The target was a cyclic nucleotide-binding domain-containing protein from Flavobacteriaceae.

Target sequence: MIDAEILLRYNGFIREFNKSDVIVVQGEEAKYYHQIVEGKVKMSNLNDEGKEFIQGIFSDGESFGEPPLFIGINYPTSAIALTHSSIILIAKEDFFRLLKKEKECCYELLQFLCYRLYYKSIMAPKISCNDSEKRVLTLLGFVKNRQRGKGELRIELTRQQIADMTGLRVETVIRAIKELEKKHLLRIERGKLFI

Starting nanobody, numbered sequentially along the chain: QVQLQESGGGLVQPGGSLRLSCAASGFTSSILYYRWYRQAPGEEREFVAFITVQDDVTNYADSVKGRFTISRDNGKNTLYLQMNSLKPEDTAVYFCVARTSKGINSWGQGTQVTVSS

Here is the predicted structure of the unmutated complex.
Amino acid sequence: MIDAEILLRYNGFIREFNKSDVIVVQGEEAKYYHQIVEGKVKMSNLNDEGKEFIQGIFSDGESFGEPPLFIGINYPTSAIALTHSSIILIAKEDFFRLLKKEKECCYELLQFLCYRLYYKSIMAPKISCNDSEKRVLTLLGFVKNRQRGKGELRIELTRQQIADMTGLRVETVIRAIKELEKKHLLRIERGKLFI
Amino acid sequence: QVQLQESGGGLVQPGGSLRLSCAASGFTSSILYYRWYRQAPGEEREFVAFITVQDDVTNYADSVKGRFTISRDNGKNTLYLQMNSLKPEDTAVYFCVARTSKGINSWGQGTQVTVSS
């Protein structure tokens, strides 16, 4: 994403977050762009019953919190550290100044946001559909397509995380994964998923 | 590539103190921050402490908060970990790590800390 040295030049700063720390609270004023230097962060919502839906899990070089800055809304989701994470923060005003002066950064950010929009466009119809195997397979396909590597990918998502990202119950995910294995669309080895 | 060398480890009684040092050299790019990690035998590596180079902002694992203090010596490129009120659970090999602006983590060789009566 944006080079760390560029972010720091425009008054960006680095903060460390412990596992389970809340970095962004849903509903709070959007003041910062966030970029992960190293770590893992989930973006999630809670419904009125306290059930979590994971919008995404992001890692090194990925950003979050920027769309609300552009459109002038509060954060629509929370960001929670899944591991010890080092995050660059840059205030809204400095971030916009950076984007005006650094055209290449602006283009990279646009491309990144387009990929996230594409994911949501594909997943939204699947969430309304009754085929749990298709929902799970589509999610895992997105995870694999974000990889640059070749060959078989080990999926690092837990069954519960897959459930939270697909809007399924975990028991349904477990059954869907077993059916996908029977169809040779994924492989299970010692509880670990490979596609 | 940044090179790191830890020192100051050793044997100490419970309740005692140690000060670890980490000398950094060989800079080819800016260092963003330092971390201390530790690893007990048969265990996974555990985060201990963090400090930023830009403004010396610190963070600590809950298990060491209030007992350990990370710091830097201005101008000497030396990182410290002051460890007070040591417990047997703090026994581990301690590693310093530097993260560069180019996305590289450089690790030291580690120094053994043993807390035993």

Nothing was tested in the laboratory, and all structures and effects on binding are computed predictions.

## Mutant 1: Tyr33Val/Phe50Leu/Ser101Asn

In the starting nanobody, Tyr33 of CDR1 lay against the target's Ile14, Val37, Glu38 and Ser86, hydrogen bonding to the last two. Phe50 of CDR2 rested on target Glu16, and Ser101 of CDR3 hydrogen bonded to target Glu5. Replacing all three was predicted to destabilize the complex severely. No reliable binding geometry emerged. Losing two aromatic rings probably left gaps, although no single mutation could be blamed.

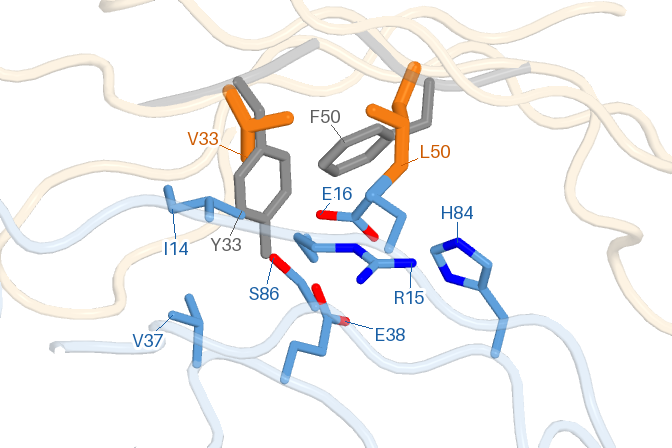
Tyr33Val and Phe50Leu near target Ile14, Glu16, Val37, Glu38 and Ser86, with old side chains in gray, new ones in orange and target residues in blue. In every panel, a dashed line is a polar contact in that particular model; the text goes by what most predictions agree on, which may be fewer bonds.

## Mutant 2: Thr52Asn/Asp56Gly/Val57Ala

These mutations fell in CDR2, where Thr52 touched the target's Ile14, Val57 touched its Arg15, and Asp56 had no lasting contact. Predicted stability was essentially unchanged, and the parent sequence was retained. Asn52 hydrogen bonded to the Ile14 backbone, Ala57 only grazed Arg15, and Gly56 stayed clear of the target. Small gains and losses may have cancelled.

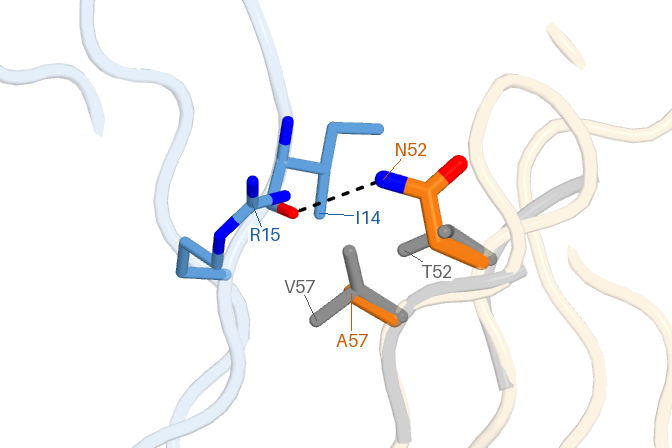
Thr52Asn and Val57Ala beside target Ile14 and Arg15.

## Mutant 3: Tyr33Glu/Arg99Gln/Ser101Thr

Along with Tyr33 and Ser101, this mutant replaced Arg99 of CDR3, which formed a salt bridge with the target's Glu38 and a hydrogen bond to the backbone of its Val37. A large destabilization was predicted, and the nanobody could not be placed with confidence. Removing a positive charge while adding a negative one near Glu38 probably suited this acidic surface poorly.

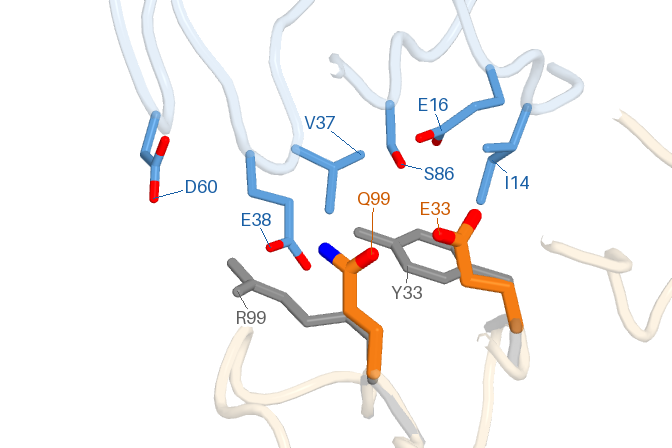
Tyr33Glu and Arg99Gln, laid onto the parent's pose, near target Glu16, Val37, Glu38 and Asp60.

## Mutant 4: Phe50Gly/Gln54Ser/Ser101Asp

In the parent sequence, Phe50 covered target Glu16, Gln54 of CDR2 hydrogen bonded to the backbone of target Gly12, and Ser101 engaged target Glu5. The mutant was predicted to destabilize the complex greatly. None of the new residues kept a steady contact, and the nanobody's Asn59 switched its hydrogen bond from target Asn18 to His84. Each mutation was a plausible contributor: glycine has no side chain, serine has a shorter reach than glutamine, and aspartate would repel Glu5.

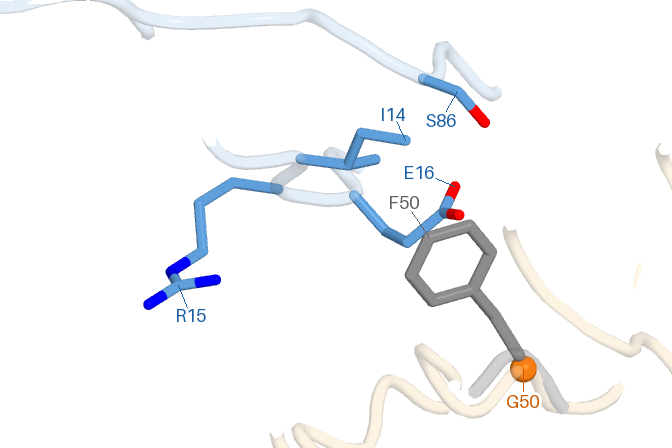
Phe50Gly near target Ile14, Arg15, Glu16 and Ser86.

## Mutant 5: Tyr33Arg

Here arginine alone replaced the tyrosine that spanned the target's Ile14, Val37, Glu38 and Ser86. The predicted effect was strongly destabilizing, with no dependable bound structure. In this background, a positive charge near the target's glutamates apparently could not make up for the ring and its hydrogen bonds.

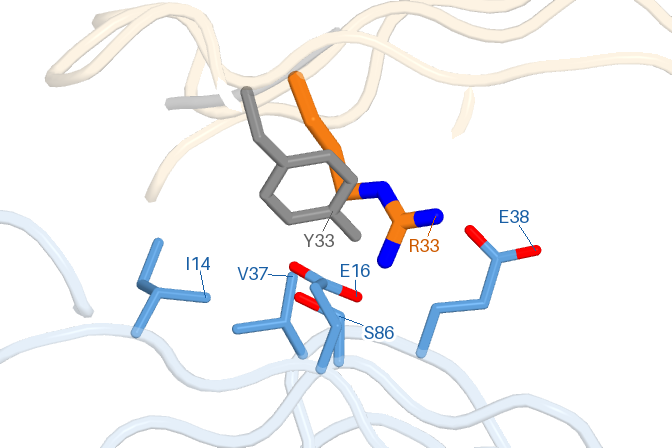
Tyr33Arg among target Ile14, Glu16, Val37, Glu38 and Ser86.

## Mutant 6: Val57Met

The nanobody's Val57, which leaned on target Arg15, became a longer, more flexible methionine. This was predicted neither to stabilize nor to destabilize the complex appreciably, and valine stayed. Met57 met the same arginine and nothing else, suggesting that extra length had little to offer here.

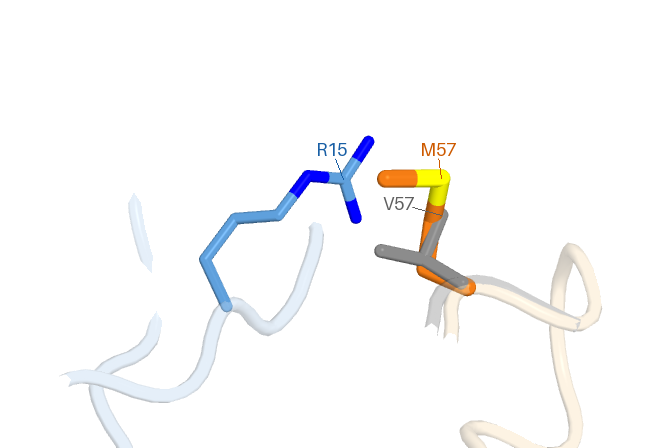
Val57Met next to target Arg15.

## Mutant 7: Thr52Ser

This mutation removed a methyl group from Thr52, which sat against the target's Ile14. It was predicted to stabilize the complex, and the mutant became the parent sequence. Ser52 made only marginal contact with Ile14, so the contacts did not explain the gain. The smaller residue may have let its neighbors settle more comfortably.

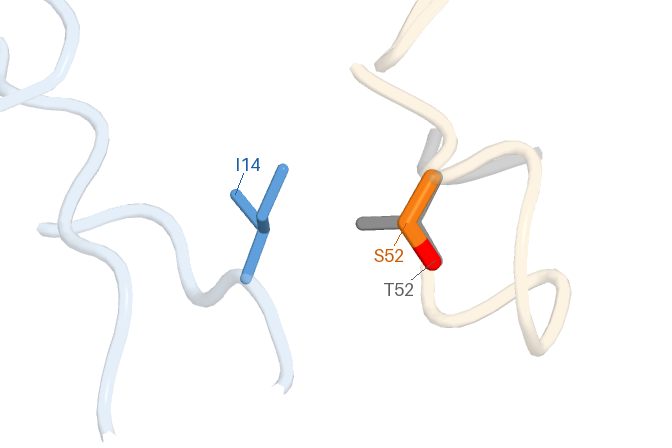
Thr52Ser beside target Ile14.

## Mutant 8: Tyr33Arg

Arginine was now introduced into the Ser52 background, where Tyr33 still touched target Ile14, Val37, Glu38 and Ser86 and hydrogen bonded to Glu38. The complex was predicted to be much less stable.

Arg33 lay along Ile14 and formed salt bridges with target Glu16 and Glu38, while the nanobody's Leu32 and Phe50 reached target Leu8 and Arg15, respectively. However, the nanobody's Arg35 and Arg99 no longer nestled against Glu38, and its Asn105 lost a hydrogen bond to that residue. The new salt bridges seemingly did not repay the disruption around them.

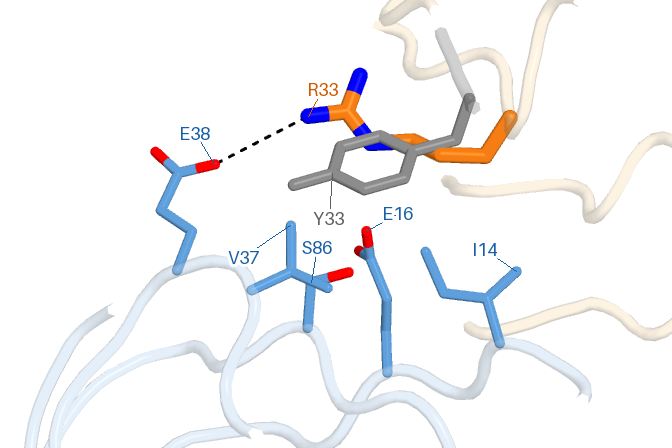
Tyr33Arg with target Ile14, Glu16, Val37, Glu38 and Ser86.

## Mutant 9: Val57Ala

The valine touching target Arg15 was shortened to alanine, this time without the other mutations of mutant 2. The prediction was a more stable complex, and Ala57 joined Ser52 in the parent sequence. Alanine still contacted Arg15, so a methyl group appeared sufficient. No new interaction at this position accounted for the gain, which may have depended on the neighboring CDR2 residues.

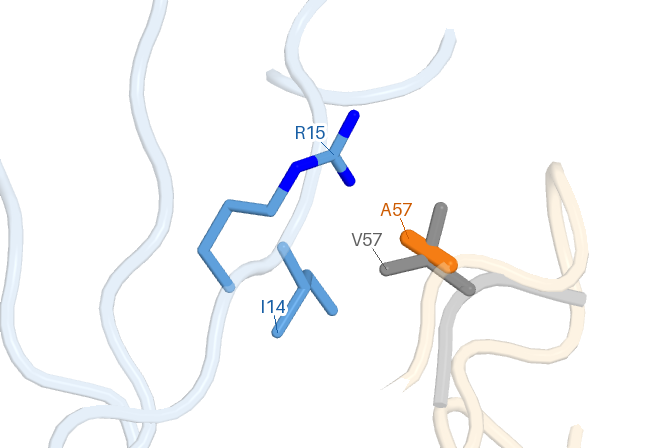
Val57Ala against target Arg15.

## Mutant 10: Ile104Thr

Ile104 of CDR3, which had no persistent contact with the target, was changed to the more polar threonine. Predicted stability hardly moved, and the mutation was not kept. Thr104 also stayed off the target, which probably explained the indifference.

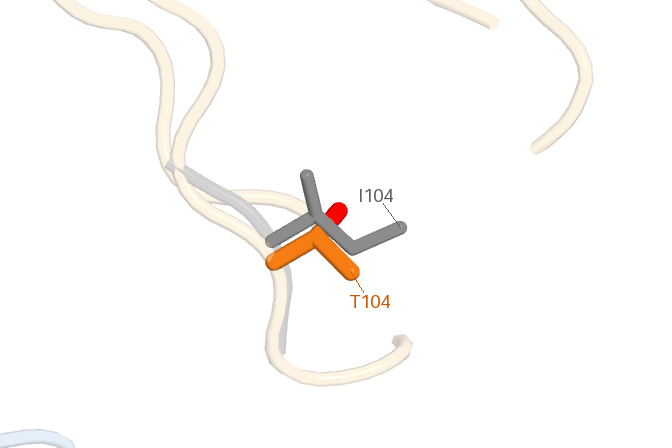
Ile104Thr, with no target residue close enough to be drawn.

## Mutant 11: Ser30Glu

In the current parent sequence, Ser30 of CDR1 hydrogen bonded to the target's Glu5. Substituting glutamate was predicted to leave the complex about as stable as before, and serine was retained. Glu30 had no steady partner. The lost bond was probably worth little, and the new carboxylate may have avoided Glu5 by facing solvent.

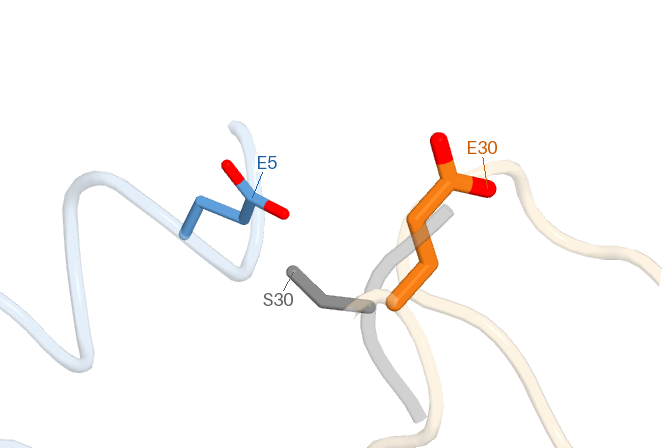
Ser30Glu near target Glu5.

## Mutant 12: Tyr33Trp/Arg35Asn/Phe50Tyr

Arg35 of CDR1 formed salt bridges with the target's Glu16 and Glu38 and hydrogen bonded to its Ser86. Nearby, Tyr33 held its original contacts, and Phe50 now spanned target Ile14, Arg15 and Glu16. Mutating the three together was predicted to destabilize the complex sharply. No trustworthy pose was found. Larger rings may have crowded the interface, and asparagine could not supply the charge that had paired with the glutamates.

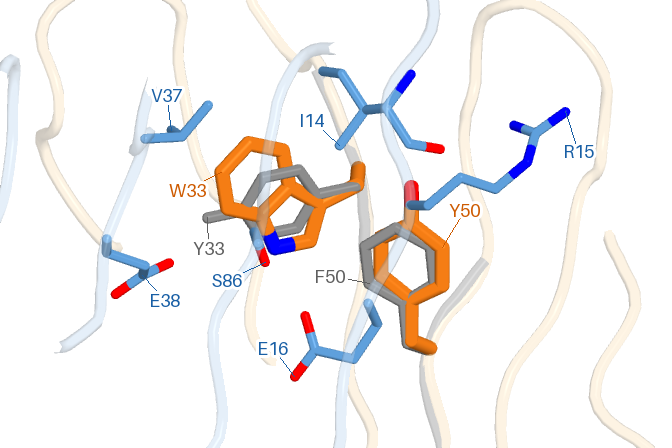
Tyr33Trp and Phe50Tyr, laid onto the parent's pose, near target Ile14, Arg15, Glu16 and Glu38.

## Mutant 13: Phe50Tyr

This mutation simply added a hydroxyl to the ring lying across target Ile14, Arg15 and Glu16. A large loss of stability was predicted. Tyr50 hydrogen bonded to the Ile14 backbone and still touched Ile14 and Glu16, but no longer Arg15. Accommodating a polar group in a snug site may have cost more than the hydrogen bond returned.

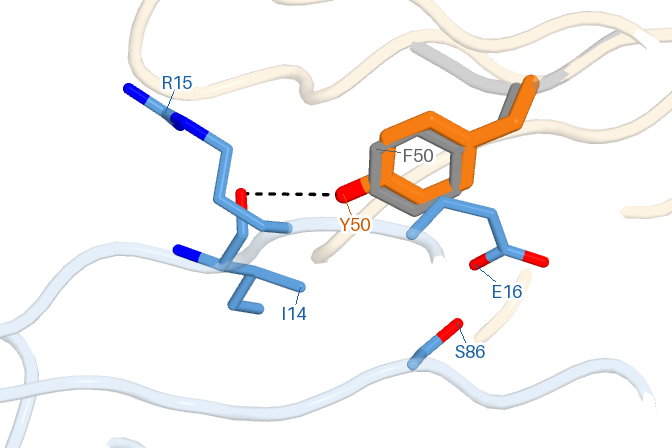
Phe50Tyr over target Ile14, Arg15 and Glu16.

## Mutant 14: Arg99Glu

The charge was reversed at Arg99, which gripped the target's Val37 and paired with its Glu38. The reversal was predicted to destabilize the complex heavily and left the binding mode uncertain. Glutamate would turn attraction to Glu38 into repulsion. Together with mutant 3, this pointed to a need for positive charge here.

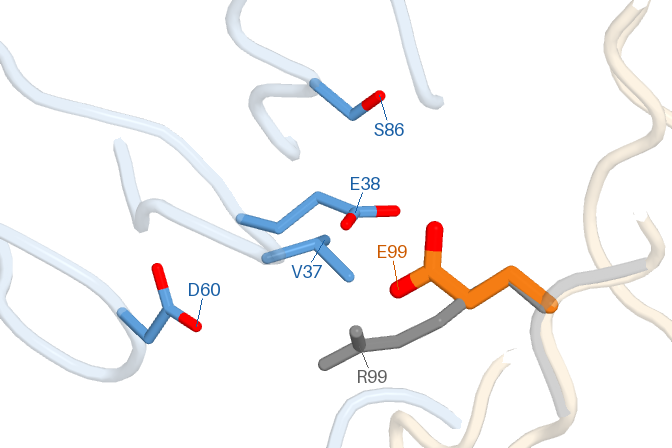
Arg99Glu, laid onto the parent's pose, near target Val37, Glu38 and Asp60.

## Mutant 15: Phe50Arg

Arginine took the place of the phenylalanine covering target Ile14, Arg15 and Glu16. The resulting complex was predicted to be far less stable, and no convincing arrangement was obtained. Although Glu16 offered an opposite charge, the site seemed to favor a flat, nonpolar ring, consistent with the earlier mutants at this position.

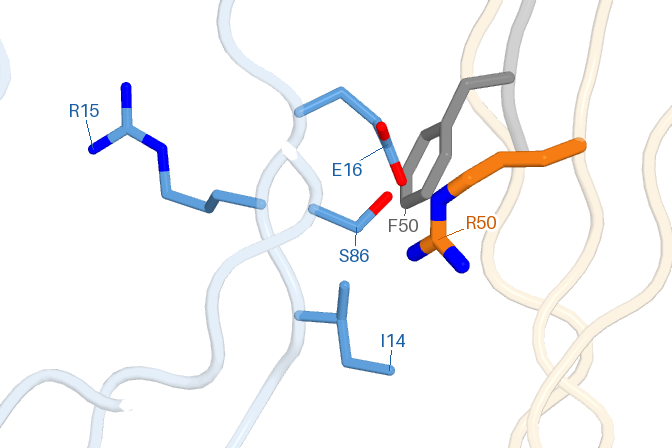
Phe50Arg near target Ile14, Arg15, Glu16 and Ser86.

## Mutant 16: Tyr33Arg/Asn59Thr/Ser101Ile

Tyr33 contacted the target's Ile14, Val37, Glu38 and Ser86. Asn59 of CDR2 touched target Glu16 and hydrogen bonded to Asn18, while Ser101 hydrogen bonded to target Glu5. Together, the three mutations were predicted to stabilize the complex, and all entered the parent sequence.

Arg33 lay against Ile14 and formed a salt bridge with Glu16. Thr59 kept contact with Glu16 and hydrogen bonded to its backbone, and Ile101 settled onto the target's helical Ala4, Glu5 and Leu8. The nanobody's Leu32 and Gln54 also reached Leu8, and Gln54 hydrogen bonded to the Ile14 backbone. In exchange, its Arg35 lost close packing with Glu38 and the bond to Ser86, and its framework Phe47 left Glu16.

Because Tyr33Arg alone had twice been unfavorable, the gain probably depended on the combination. New backbone bonds and nonpolar contact with the helix may have supported an arrangement that accommodated arginine.

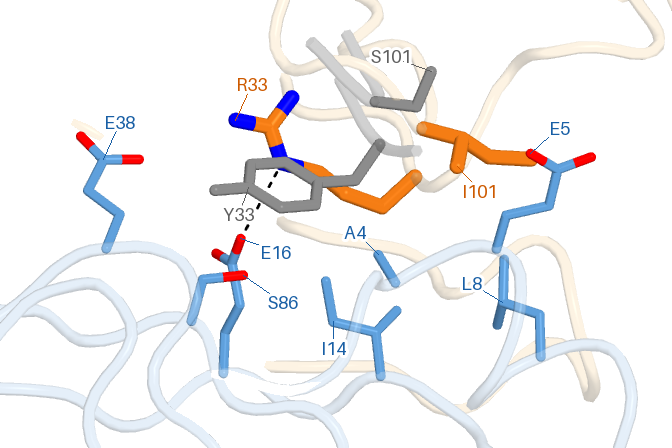
Tyr33Arg and Ser101Ile with target Ala4, Glu5, Leu8, Ile14, Glu16 and Glu38.

## Mutant 17: Thr59Asn

Thr59, which touched target Glu16 and hydrogen bonded to its backbone, was returned to asparagine. The reversion was predicted to destabilize the complex drastically, with no well-defined pose remaining. This isolated Thr59 as important alongside Arg33 and Ile101, although asparagine had served in earlier backgrounds. Threonine's short, branched side chain may have been better placed to hold the target strand.

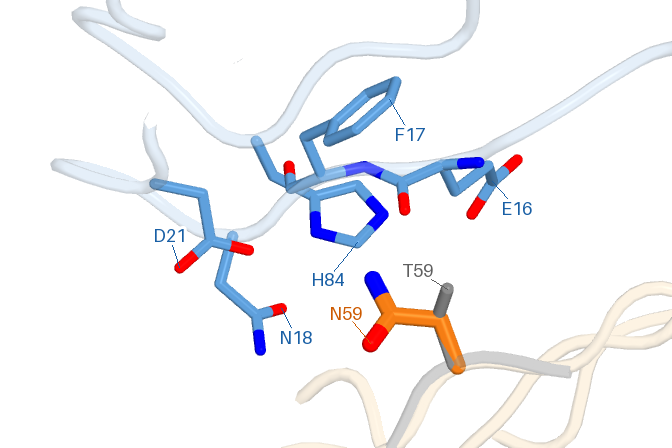
Thr59Asn, laid onto the parent's pose, near target Glu16, Phe17, Asn18 and His84.

## Mutant 18: Arg35Asn/Phe50His/Thr59Lys

All three replaced residues contacted the target's Glu16. Arg35 bridged it and Glu38, Phe50 covered it along with Ile14 and Arg15, and Thr59 bound its backbone. Pronounced destabilization was predicted, and the mutant had no credible docking geometry. The lost salt bridges, the more polar ring and the missing threonine could each have contributed.

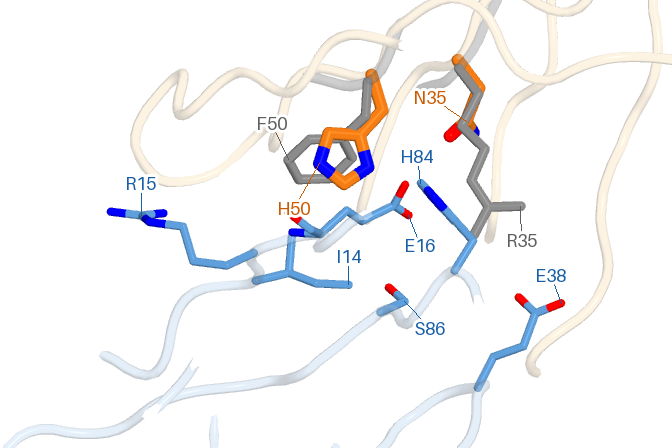
Arg35Asn and Phe50His, laid onto the parent's pose, near target Ile14, Arg15, Glu16 and Glu38.

## The resulting design

The best design was mutant 16, which carried Tyr33Arg/Thr52Ser/Val57Ala/Asn59Thr/Ser101Ile relative to the start. It was predicted to form a far more stable complex than the starting nanobody, with a confidently modelled interface.

Final sequence: QVQLQESGGGLVQPGGSLRLSCAASGFTSSILRYRWYRQAPGEEREFVAFISVQDDATTYADSVKGRFTISRDNGKNTLYLQMNSLKPEDTAVYFCVARTIKGINSWGQGTQVTVSS

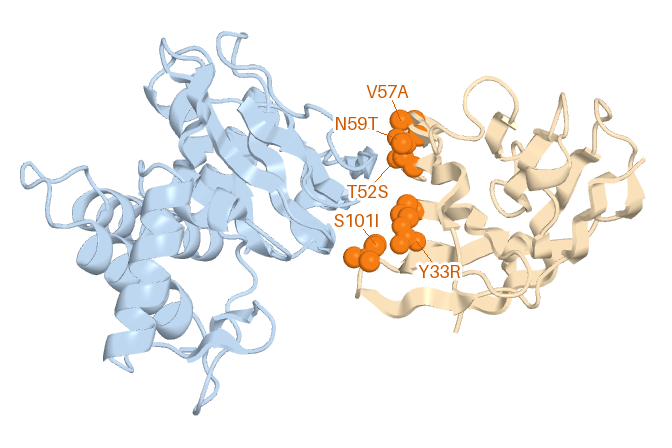
The whole final complex, with the target in pale blue, the nanobody in pale orange and side chains differing from the start as orange spheres.

## What the predictions favored

The interface centered on the target's Ile14 to Glu16 strand and the nearby Glu38. The predictions favored positive charge facing the glutamates, with the nanobody's Arg35 bridging both and its Arg99 pairing with Glu38. They also favored phenylalanine at nanobody position 50, across the strand. Position 33 depended on context: tyrosine was preferred until arginine arrived with Thr59 and Ile101.

Along the strand, the favored nanobody offered backbone hydrogen bonds from Gln54 and Thr59, a salt bridge from Asp55 to target Arg15, and small residues at positions 52 and 57. Its nonpolar Leu32 and Ile101 covered Leu8 on the target helix, although the contribution of Ile101 was never isolated.

The predictions argued against an acidic residue at nanobody position 99, polar or charged replacements for Phe50, and asparagine at position 59 once Arg33 and Ile101 were present. Every mutant lacking Arg35 also fared poorly, though always with other mutations. The changes tried at positions 30 and 104 offered little, and an added hydrogen bond or salt bridge was no guarantee of predicted stability when surrounding contacts were lost.